Editing a minibinder against a DUF47 family protein

A methionine stood near the very end of our target, a DUF47 family protein, offering both a greasy side chain and a backbone open to hydrogen bonding. It belonged to a mostly helical site where leucines and isoleucines lay among acidic residues. Facing it was a minibinder of 85 residues. However believable they seem, the structures and binding effects you will meet here were all computed, never measured.

The target sequence: MFGRKNKRKEKDKEKSKKQDIVDEGDSEALRLLRANISNYYGYKNKDVRQSSDIAFREHLLELLRNASDGMSKVHELLIHSQLITTWGLVGEIKKKLEKLRREVANTDYHKSTFFDIDDVEGPNGIDLSILYLLEIEILDIAVDLKERVAKANTNLEEMMLENAEDDVKILSSIVNSFEQTLSDRNELIRAFEKMVL

The starting binder: MRRRRRSSRSRSNERRALRRLMALLRKILRSAEDSGGLSKEDVREFIEELKDLADEVKDSGSRNLRAIFEFIKKLIRKLEKYLKR

Modelled complex:
Amino acid sequence: MFGRKNKRKEKDKEKSKKQDIVDEGDSEALRLLRANISNYYGYKNKDVRQSSDIAFREHLLELLRNASDGMSKVHELLIHSQLITTWGLVGEIKKKLEKLRREVANTDYHKSTFFDIDDVEGPNGIDLSILYLLEIEILDIAVDLKERVAKANTNLEEMMLENAEDDVKILSSIVNSFEQTLSDRNELIRAFEKMVL
Amino acid sequence: MRRRRRSSRSRSNERRALRRLMALLRKILRSAEDSGGLSKEDVREFIEELKDLADEVKDSGSRNLRAIFEFIKKLIRKLEKYLKR
Repeated sequence: MFGRKNKRKEKDKEKSKKQDIVDEGDSEALRLLRANISNYYGYKNKDVRQSSDIAFREHLLELLRNASDGMSKVHELLIHSQLITTWGLVGEIKKKLEKLRREVANTDYHKSTFFDIDDVEGPNGIDLSILYLLEIEILDIAVDLKERVAKANTNLEEMMLENAEDDVKILSSIVNSFEQTLSDRNELIRAFEKMVL
Repeated sequence: MRRRRRSSRSRSNERRALRRLMALLRKILRSAEDSGGLSKEDVREFIEELKDLADEVKDSGSRNLRAIFEFIKKLIRKLEKYLKR
């Protein structure tokens, strides 16, 4: 006999739990993140907040690995075509992608209480909608990177060499945008306590 | 990636607004951490910059620009509360 735990109290608890999950999903960014990343539920529910961050970062590592592989192919084709003026910037792009992979793998939130506090959107919290916007923007930039790497490879394979410098400059710009947006996302989490103003 | 692609113009506008918001937020956080903290004059300047950004994204049909607008309003209210302390 479990004492007198009544059916109405359990029903109210179950309804509140379901509403928390569904209502947090009213953000279009959150909906898209959940659709694209396994084991990602968002940051409102403390129980899945850390696993959502881990799932997001693991997804980024896969995207960055794919980008690094594609850039190595671009690099080989630029060497084969003897487009010497592009070699320096391609090397910088590859180096930055490797740096970003290390930063994502070893992300340090500087002991932010973001993962420990029950209500991150309380009176002194942050608006999770911006965090979700930053994360979906990172994924958008990763798609842009994938598409432009594929385009650069196609141009080089088809001997359309006059585009090569511009393609490499565009790729550098996209990687820089990825880096900046990732930095913004991580800073929002690190500065959680400072948002109390 | 299964994200439905928005128009190139819409994505560009959202990205630009988000970057400007984060740049302002970094300035605010950096100033608050400086020795001496946020002056009321600095807070007033930050509020004006936030209002300018809010005007640029105001009345947008984009859900994302609207979310940015709502966040800016929340941040302005927090800074205005800071002026009253």

At the outset, the binder's helix 1 laid Leu18, Met22, Leu25 and Leu29 across the target's Leu133, Leu134, Ala191 and Met195, while helix 3 covered target Ile130. Arginines in the binder's opening loop and helix 1 paired with target acids. Each variant was made from, and compared with, the best design up to that point, which I call the parent sequence.

Variant 1. Tyrosine in place of binder Arg11, with tryptophan in place of Phe71, likely disfavored complex formation. On helix 1, the tyrosine traded a salt bridge with target Asp144 for packing against Asp140. On helix 3, the tryptophan kept the contacts with target Asp127 and Ile130 and added a hydrogen bond to the Asp127 backbone. That extra bond did not make a better design, though neither edit could be blamed individually.

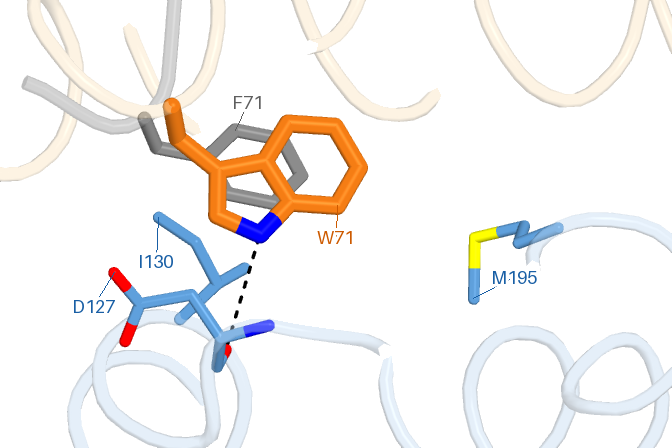
Tryptophan in place of Phe71 beside target Asp127, Ile130 and Met195, with the old side chain gray, the new one orange and target residues blue. Dashes in these pictures mark polar contacts in a single prediction; the description keeps to bonds found in a majority of the models.

Variant 2. Introducing alanine in place of binder Met22 and tyrosine in place of Lys74 was predicted to lower binding sharply. Met22 had reached from helix 1 to target Leu134 and Asp184, whereas Lys74, on helix 3, had only grazed target Asp127. No reliable bound arrangement emerged. Alanine plausibly left the methionine's space unfilled, although the tyrosine may have contributed.

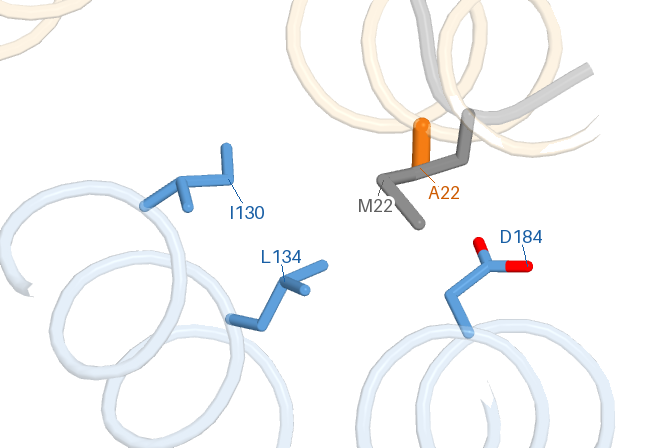
Alanine in place of Met22, with target Ile130, Leu134 and Asp184.

Variant 3. Assessed with glutamine in place of Glu33 and leucine in place of Ile68, the binder underperformed the parent sequence in the prediction. The neutral glutamine gave up a salt bridge with target Lys194. The leucine, branched differently from isoleucine, merely brushed target Ile130 and Leu133, and binder Lys78 lost its hydrogen bond to the backbone of target Gly125. Looser packing on Ile130 was one possible cause.

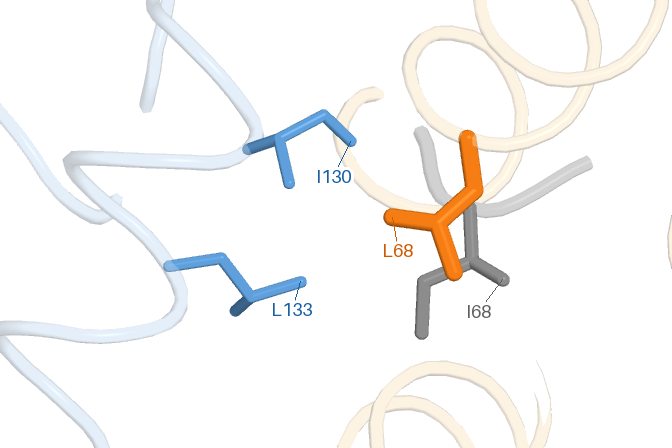
Leucine in place of Ile68, with target Ile130 and Leu133.

Variant 4. The variant with tryptophan in place of binder Arg5 and lysine in place of Met22 was weighed against the parent sequence, and its predicted binding was judged far worse. Arg5 had paired with target Asp144 and Glu147; now the binder could not be placed with any certainty. A second collapse involving Met22 suggested that target Leu134 needed a sizeable nonpolar partner, though neither variant isolated that position.

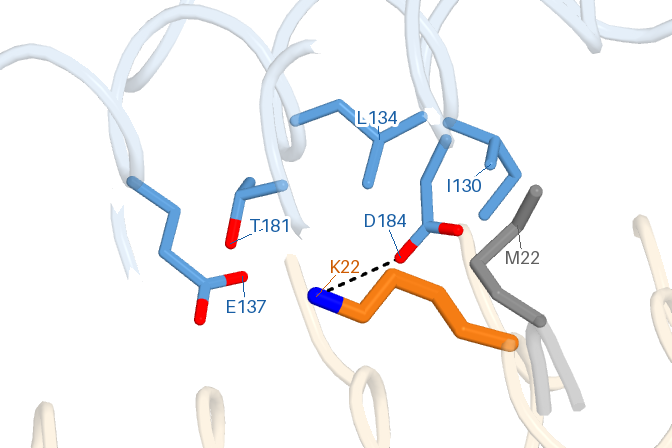
Lysine in place of Met22, with target Ile130, Leu134, Glu137, Thr181 and Asp184.

Variant 5. Against the target, the form with arginine in place of binder Leu38 and alanine in place of Lys74 was predicted to perform on a par with the parent sequence. Loop position 38 had no lasting contact either way, and the alanine gave up only a glancing touch on target Asp127.

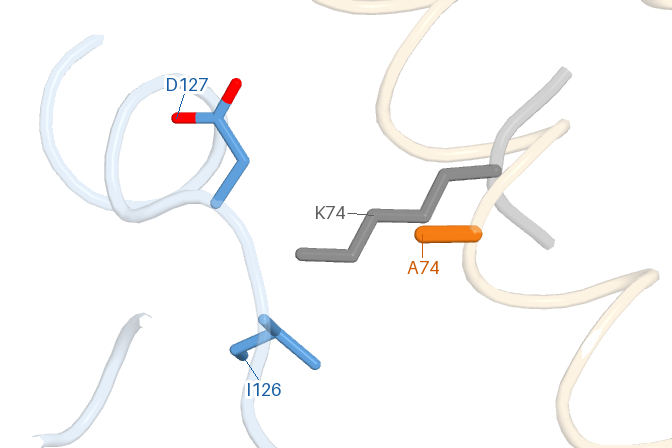
Alanine in place of Lys74, with target Ile126 and Asp127.

Variant 6. Next came glutamate in place of binder Tyr82, and predicted affinity was maintained. The tyrosine, late in helix 3, had skimmed target Leu197, and the glutamate found no regular partner. Binder Lys78 gained packing on target Met195 and lost its bond to Gly125, so that bond appeared dispensable.

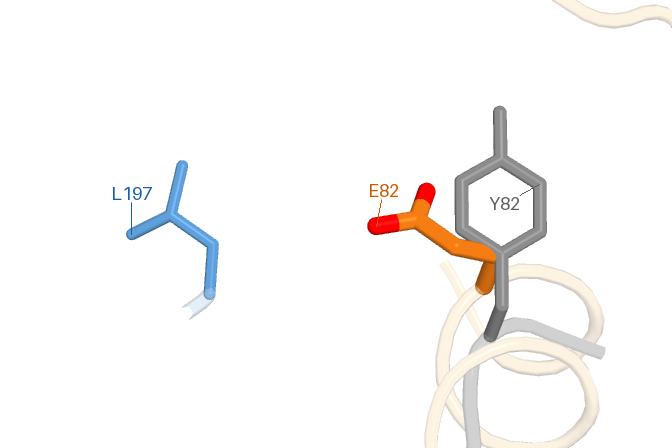
Glutamate in place of Tyr82, with target Leu197.

Variant 7. Isoleucine in place of binder Met1, with phenylalanine in place of Leu18, likely disfavored complex formation, and heavily. Met1 had made no stable contact, but Leu18 had nestled against target Leu133 and Leu134. With no trustworthy complex to inspect, I could only infer that a rigid aromatic ring fitted poorly where the smaller leucine had sat.

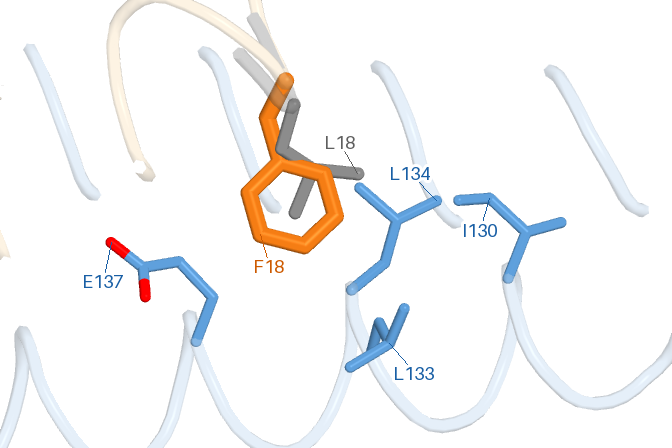
Phenylalanine in place of Leu18, with target Ile130, Leu133, Leu134 and Glu137.

Variant 8. Introducing isoleucine in place of binder Arg6 and histidine in place of Arg11 was expected to leave binding intact. Their salt bridges with target Asp140 and Asp144 disappeared: the isoleucine rested against Asp140, and the histidine held on to nothing. Binder Arg19 picked up target Glu137, however, hinting that charge pairs on this acidic stretch could stand in for one another.

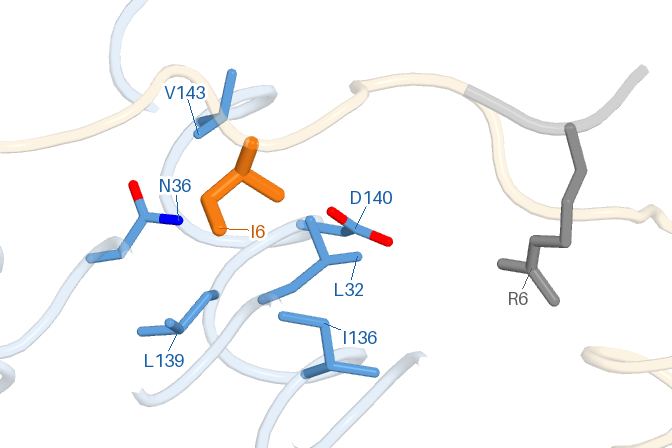
Isoleucine in place of Arg6 near target Asn36, Ile136 and Asp140, with the old binder laid onto the new pose.

Variant 9. Assessed with serine in place of Met1, the modelled binder performed like the parent sequence. Neither the long nonpolar side chain nor the small polar one engaged the target consistently from the tip of the opening loop.

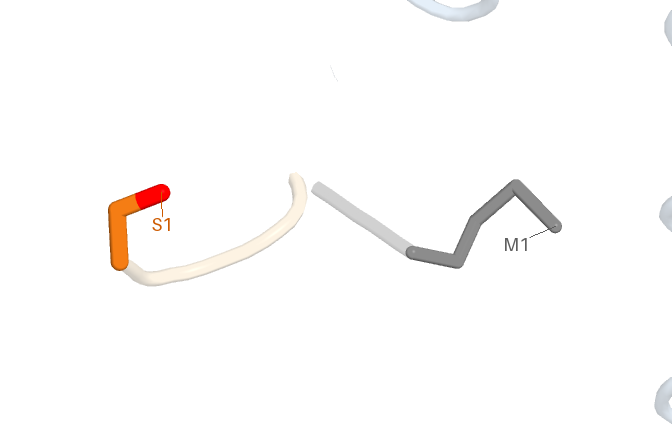
Serine in place of Met1, with the old binder overlaid on the new pose and no target residue near enough to draw.

Variant 10. The variant with valine in place of binder Met1 was compared with the parent sequence, and its computed binding was judged equivalent. A short, branched side chain found no steady partner there either.

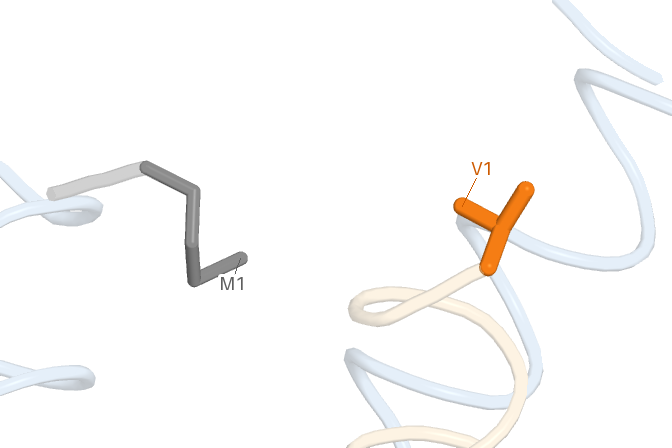
Valine in place of Met1, with the old binder overlaid on the new pose and no target residue within drawing range.

Variant 11. Against the target, the form with asparagine in place of binder Leu79 ran level with the parent sequence in the prediction. This previously unengaged helix 3 position now lightly touched target Leu197, against which binder Lys78 also settled while releasing target Gly125. The salt bridge from binder Glu33 to target Lys194 vanished at no evident net cost.

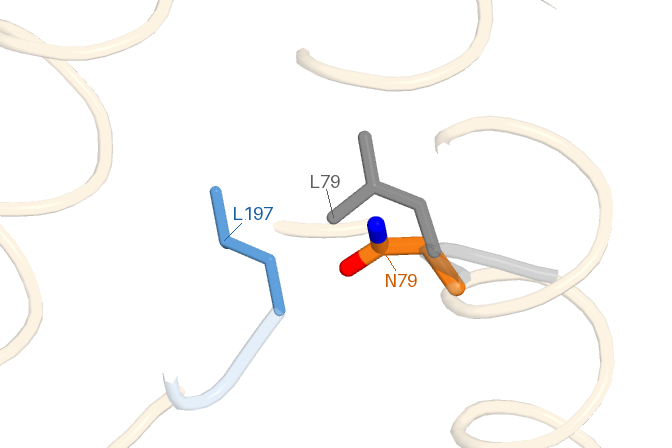
Asparagine in place of Leu79, with target Leu197.

Variant 12. Next came glutamate in place of binder Arg63, and predicted affinity improved. The arginine, on helix 3, had scarcely reached target Asp26 and Glu28. The glutamate lay against target Ser27 and hydrogen-bonded to the Glu28 backbone, despite the like charge nearby. The binder's opening loop also gained contacts with target Glu28, Ala35 and Asn36, while a few others lapsed, including binder Arg11's bridge to target Asp144. Local fit and the shifted loop may have outweighed the repulsion. This variant became the parent sequence.

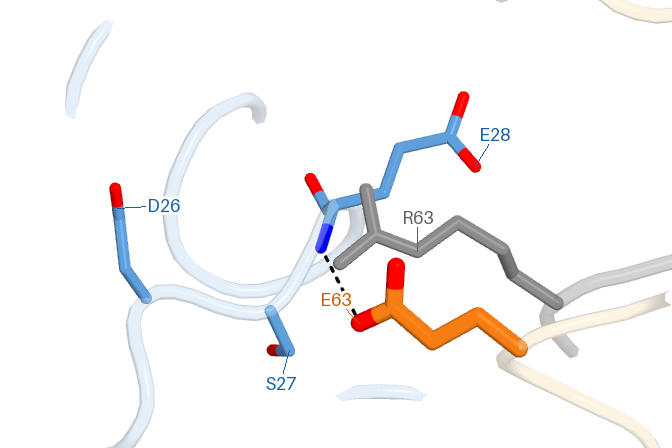
Glutamate in place of Arg63, with target Asp26, Ser27 and Glu28.

Variant 13. Tryptophan in place of binder Arg6, with aspartate in place of Glu33, likely left complex formation unaffected. Arg6 had by now paired with target Glu28; the tryptophan instead leaned on target Ile136 and Asp140 and hydrogen-bonded to Glu137, perhaps offsetting the loop's lost contacts with Asn36. The shorter aspartate still formed the salt bridge with target Lys194.

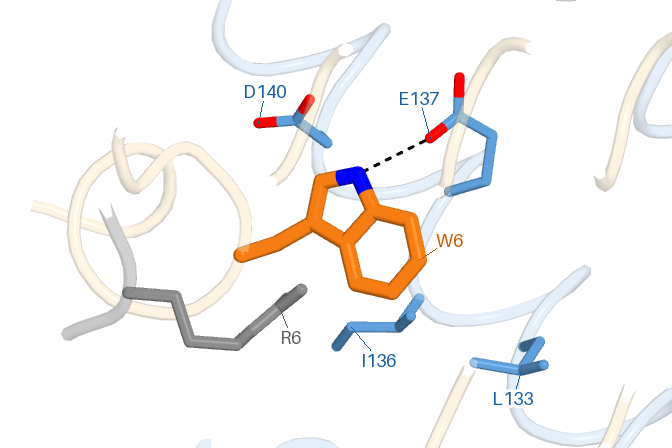
Tryptophan in place of Arg6 near target Leu133, Ile136, Glu137 and Asp140, with the old binder laid onto the new pose.

Variant 14. Introducing tyrosine in place of binder Leu29 and asparagine in place of Glu63 was predicted to lower binding greatly. The asparagine let go of target Ser27 and Glu28. The tyrosine kept target Ala191 and reached Met195, but binder Lys78 lost its bond to that methionine's backbone, and the opening loop changed partners. Losing the glutamate's hold, crowding by the ring, or both could have been responsible.

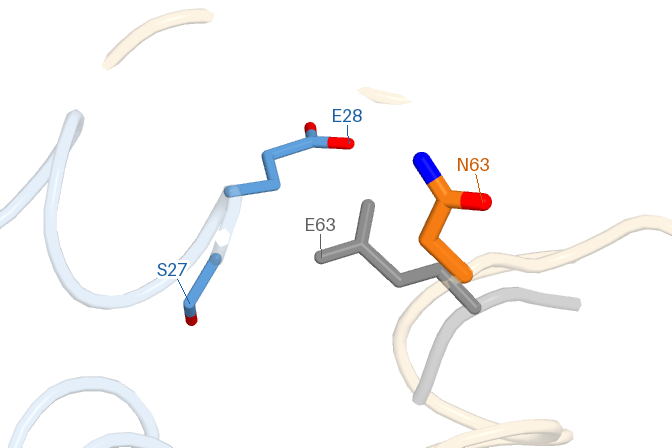
Asparagine in place of Glu63, with target Ser27 and Glu28.

Variant 15. Assessed with threonine in place of Arg15 and asparagine in place of Ala67, the binder outperformed the parent sequence in the prediction. On helix 1, the threonine stayed against target Glu137, replacing a salt bridge with a hydrogen bond. On helix 3, the asparagine turned alanine's faint contacts into packing on target Ser129. The loop shifted too, shedding some contacts as binder Arg4 bonded to target Ala35 and Asn36, and binder Arg5 paired with target Glu147. The credit could not be divided, and both edits joined the parent sequence.

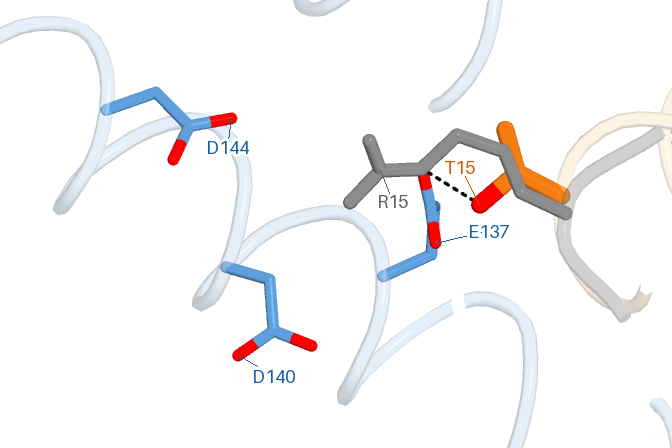
Threonine in place of Arg15, with target Glu137, Asp140 and Asp144.

Variant 16. The variant with methionine in place of binder Leu25 and proline in place of Asn64 was set against the parent sequence, and its predicted binding was judged worse. The leucine had pressed on target Met195, whereas the methionine only grazed target Leu188. The proline kept contact with target Leu133, but binder Leu21, Arg26 and Phe71 lost target Ile130, Ser183 and Met195, respectively. Poorer nonpolar packing, or proline's constraint on the helix backbone, may have loosened the interface.

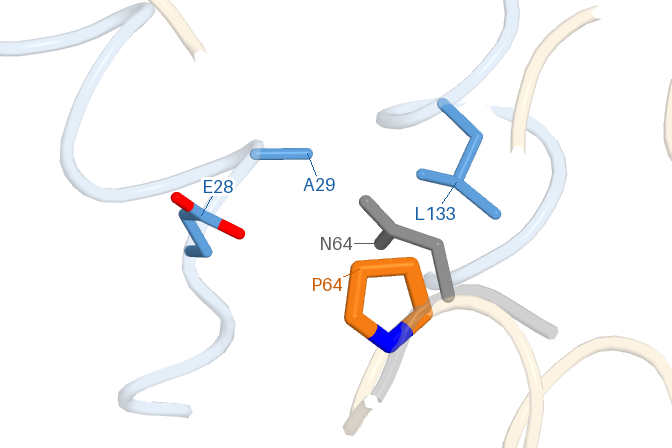
Proline in place of Asn64, with target Glu28, Ala29 and Leu133.

Variant 17. Against the target, the form with glutamine in place of binder Arg2 was expected to match the parent sequence. Both side chains rested on target Ala35, a contact that apparently needed no charge. Binder Arg4 lost its hydrogen bond to that alanine's backbone without a clear penalty.

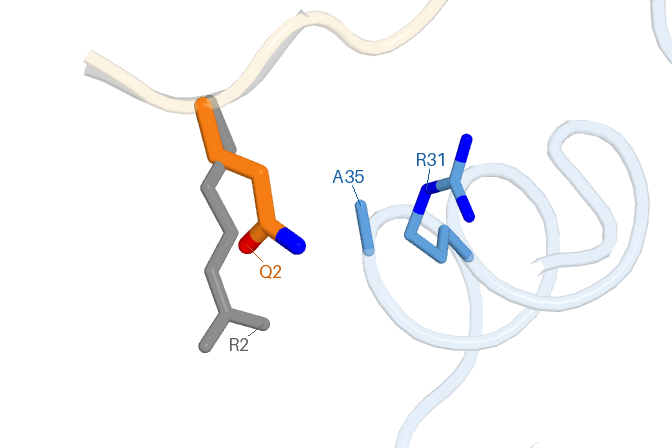
Glutamine in place of Arg2, with target Arg31 and Ala35.

Variant 18. Next came histidine in place of binder Arg4 and glycine in place of Arg5, and predicted affinity worsened. The histidine exchanged hydrogen bonds with target Ala35 and Asn36 for one with Asp140, and packed broadly around Ile136 and Leu139. The glycine surrendered packing on target Val143 and the salt bridge with Glu147, while binder Arg6 left target Ile136. A more flexible, less positive loop may have suited this acidic surface poorly.

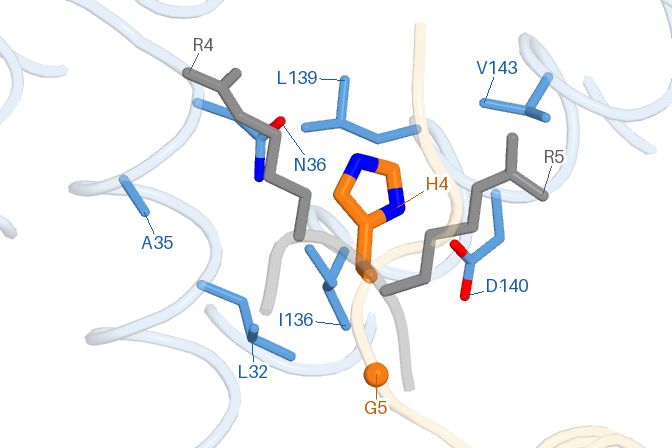
Histidine in place of Arg4 and glycine in place of Arg5, with target Ala35, Asn36, Ile136, Leu139, Asp140 and Val143.

The best design overall was therefore variant 15, carrying threonine in place of Arg15, glutamate in place of Arg63 and asparagine in place of Ala67. Its predicted binding was far better than that of the starting binder, and its interface was modelled with confidence.

Its sequence: MRRRRRSSRSRSNETRALRRLMALLRKILRSAEDSGGLSKEDVREFIEELKDLADEVKDSGSENLRNIFEFIKKLIRKLEKYLKR

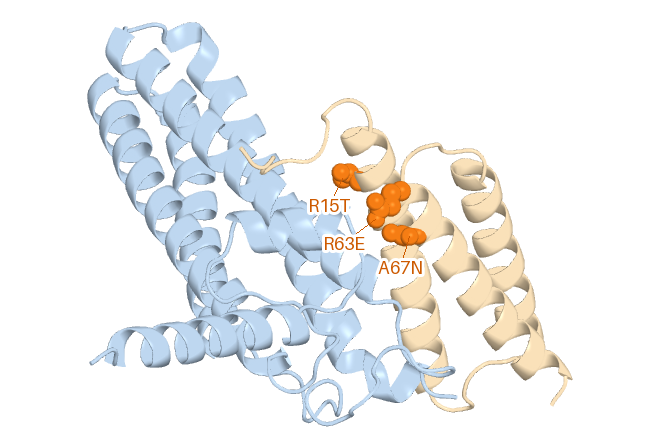
The whole final complex, with the target pale blue, the binder pale orange and the side chains that differ from the start as orange spheres.

So what did this target want? The predictions favored a closely fitted nonpolar core: binder Leu18 and Met22 against target Leu133 and Leu134, binder Leu25 and Leu29 against target Met195 and Ala191, and binder Ile68 and Phe71 over target Leu133 and Ile130. Around that core they favored glutamate at binder position 63, bonded to the backbone of target Glu28, and the compact polar pair Thr15 and Asn67, facing target Glu137 and Ser129. They also favored keeping binder Arg4 and Arg5 together, with the latter reaching target Glu147, while binder positions 1, 2, 6, 38, 79 and 82 tolerated change.

What to avoid was less certain, because every setback involved paired edits. Still, the predictions argued against stripping the opening loop of that arginine pair, putting proline at binder position 64, or reshaping the packing at 25, 68 and 71. Above all, they favored leaving helix 1's nonpolar face alone: the largest predicted losses all came with an aromatic ring at binder position 18 or 29, or a tiny or charged side chain at 22.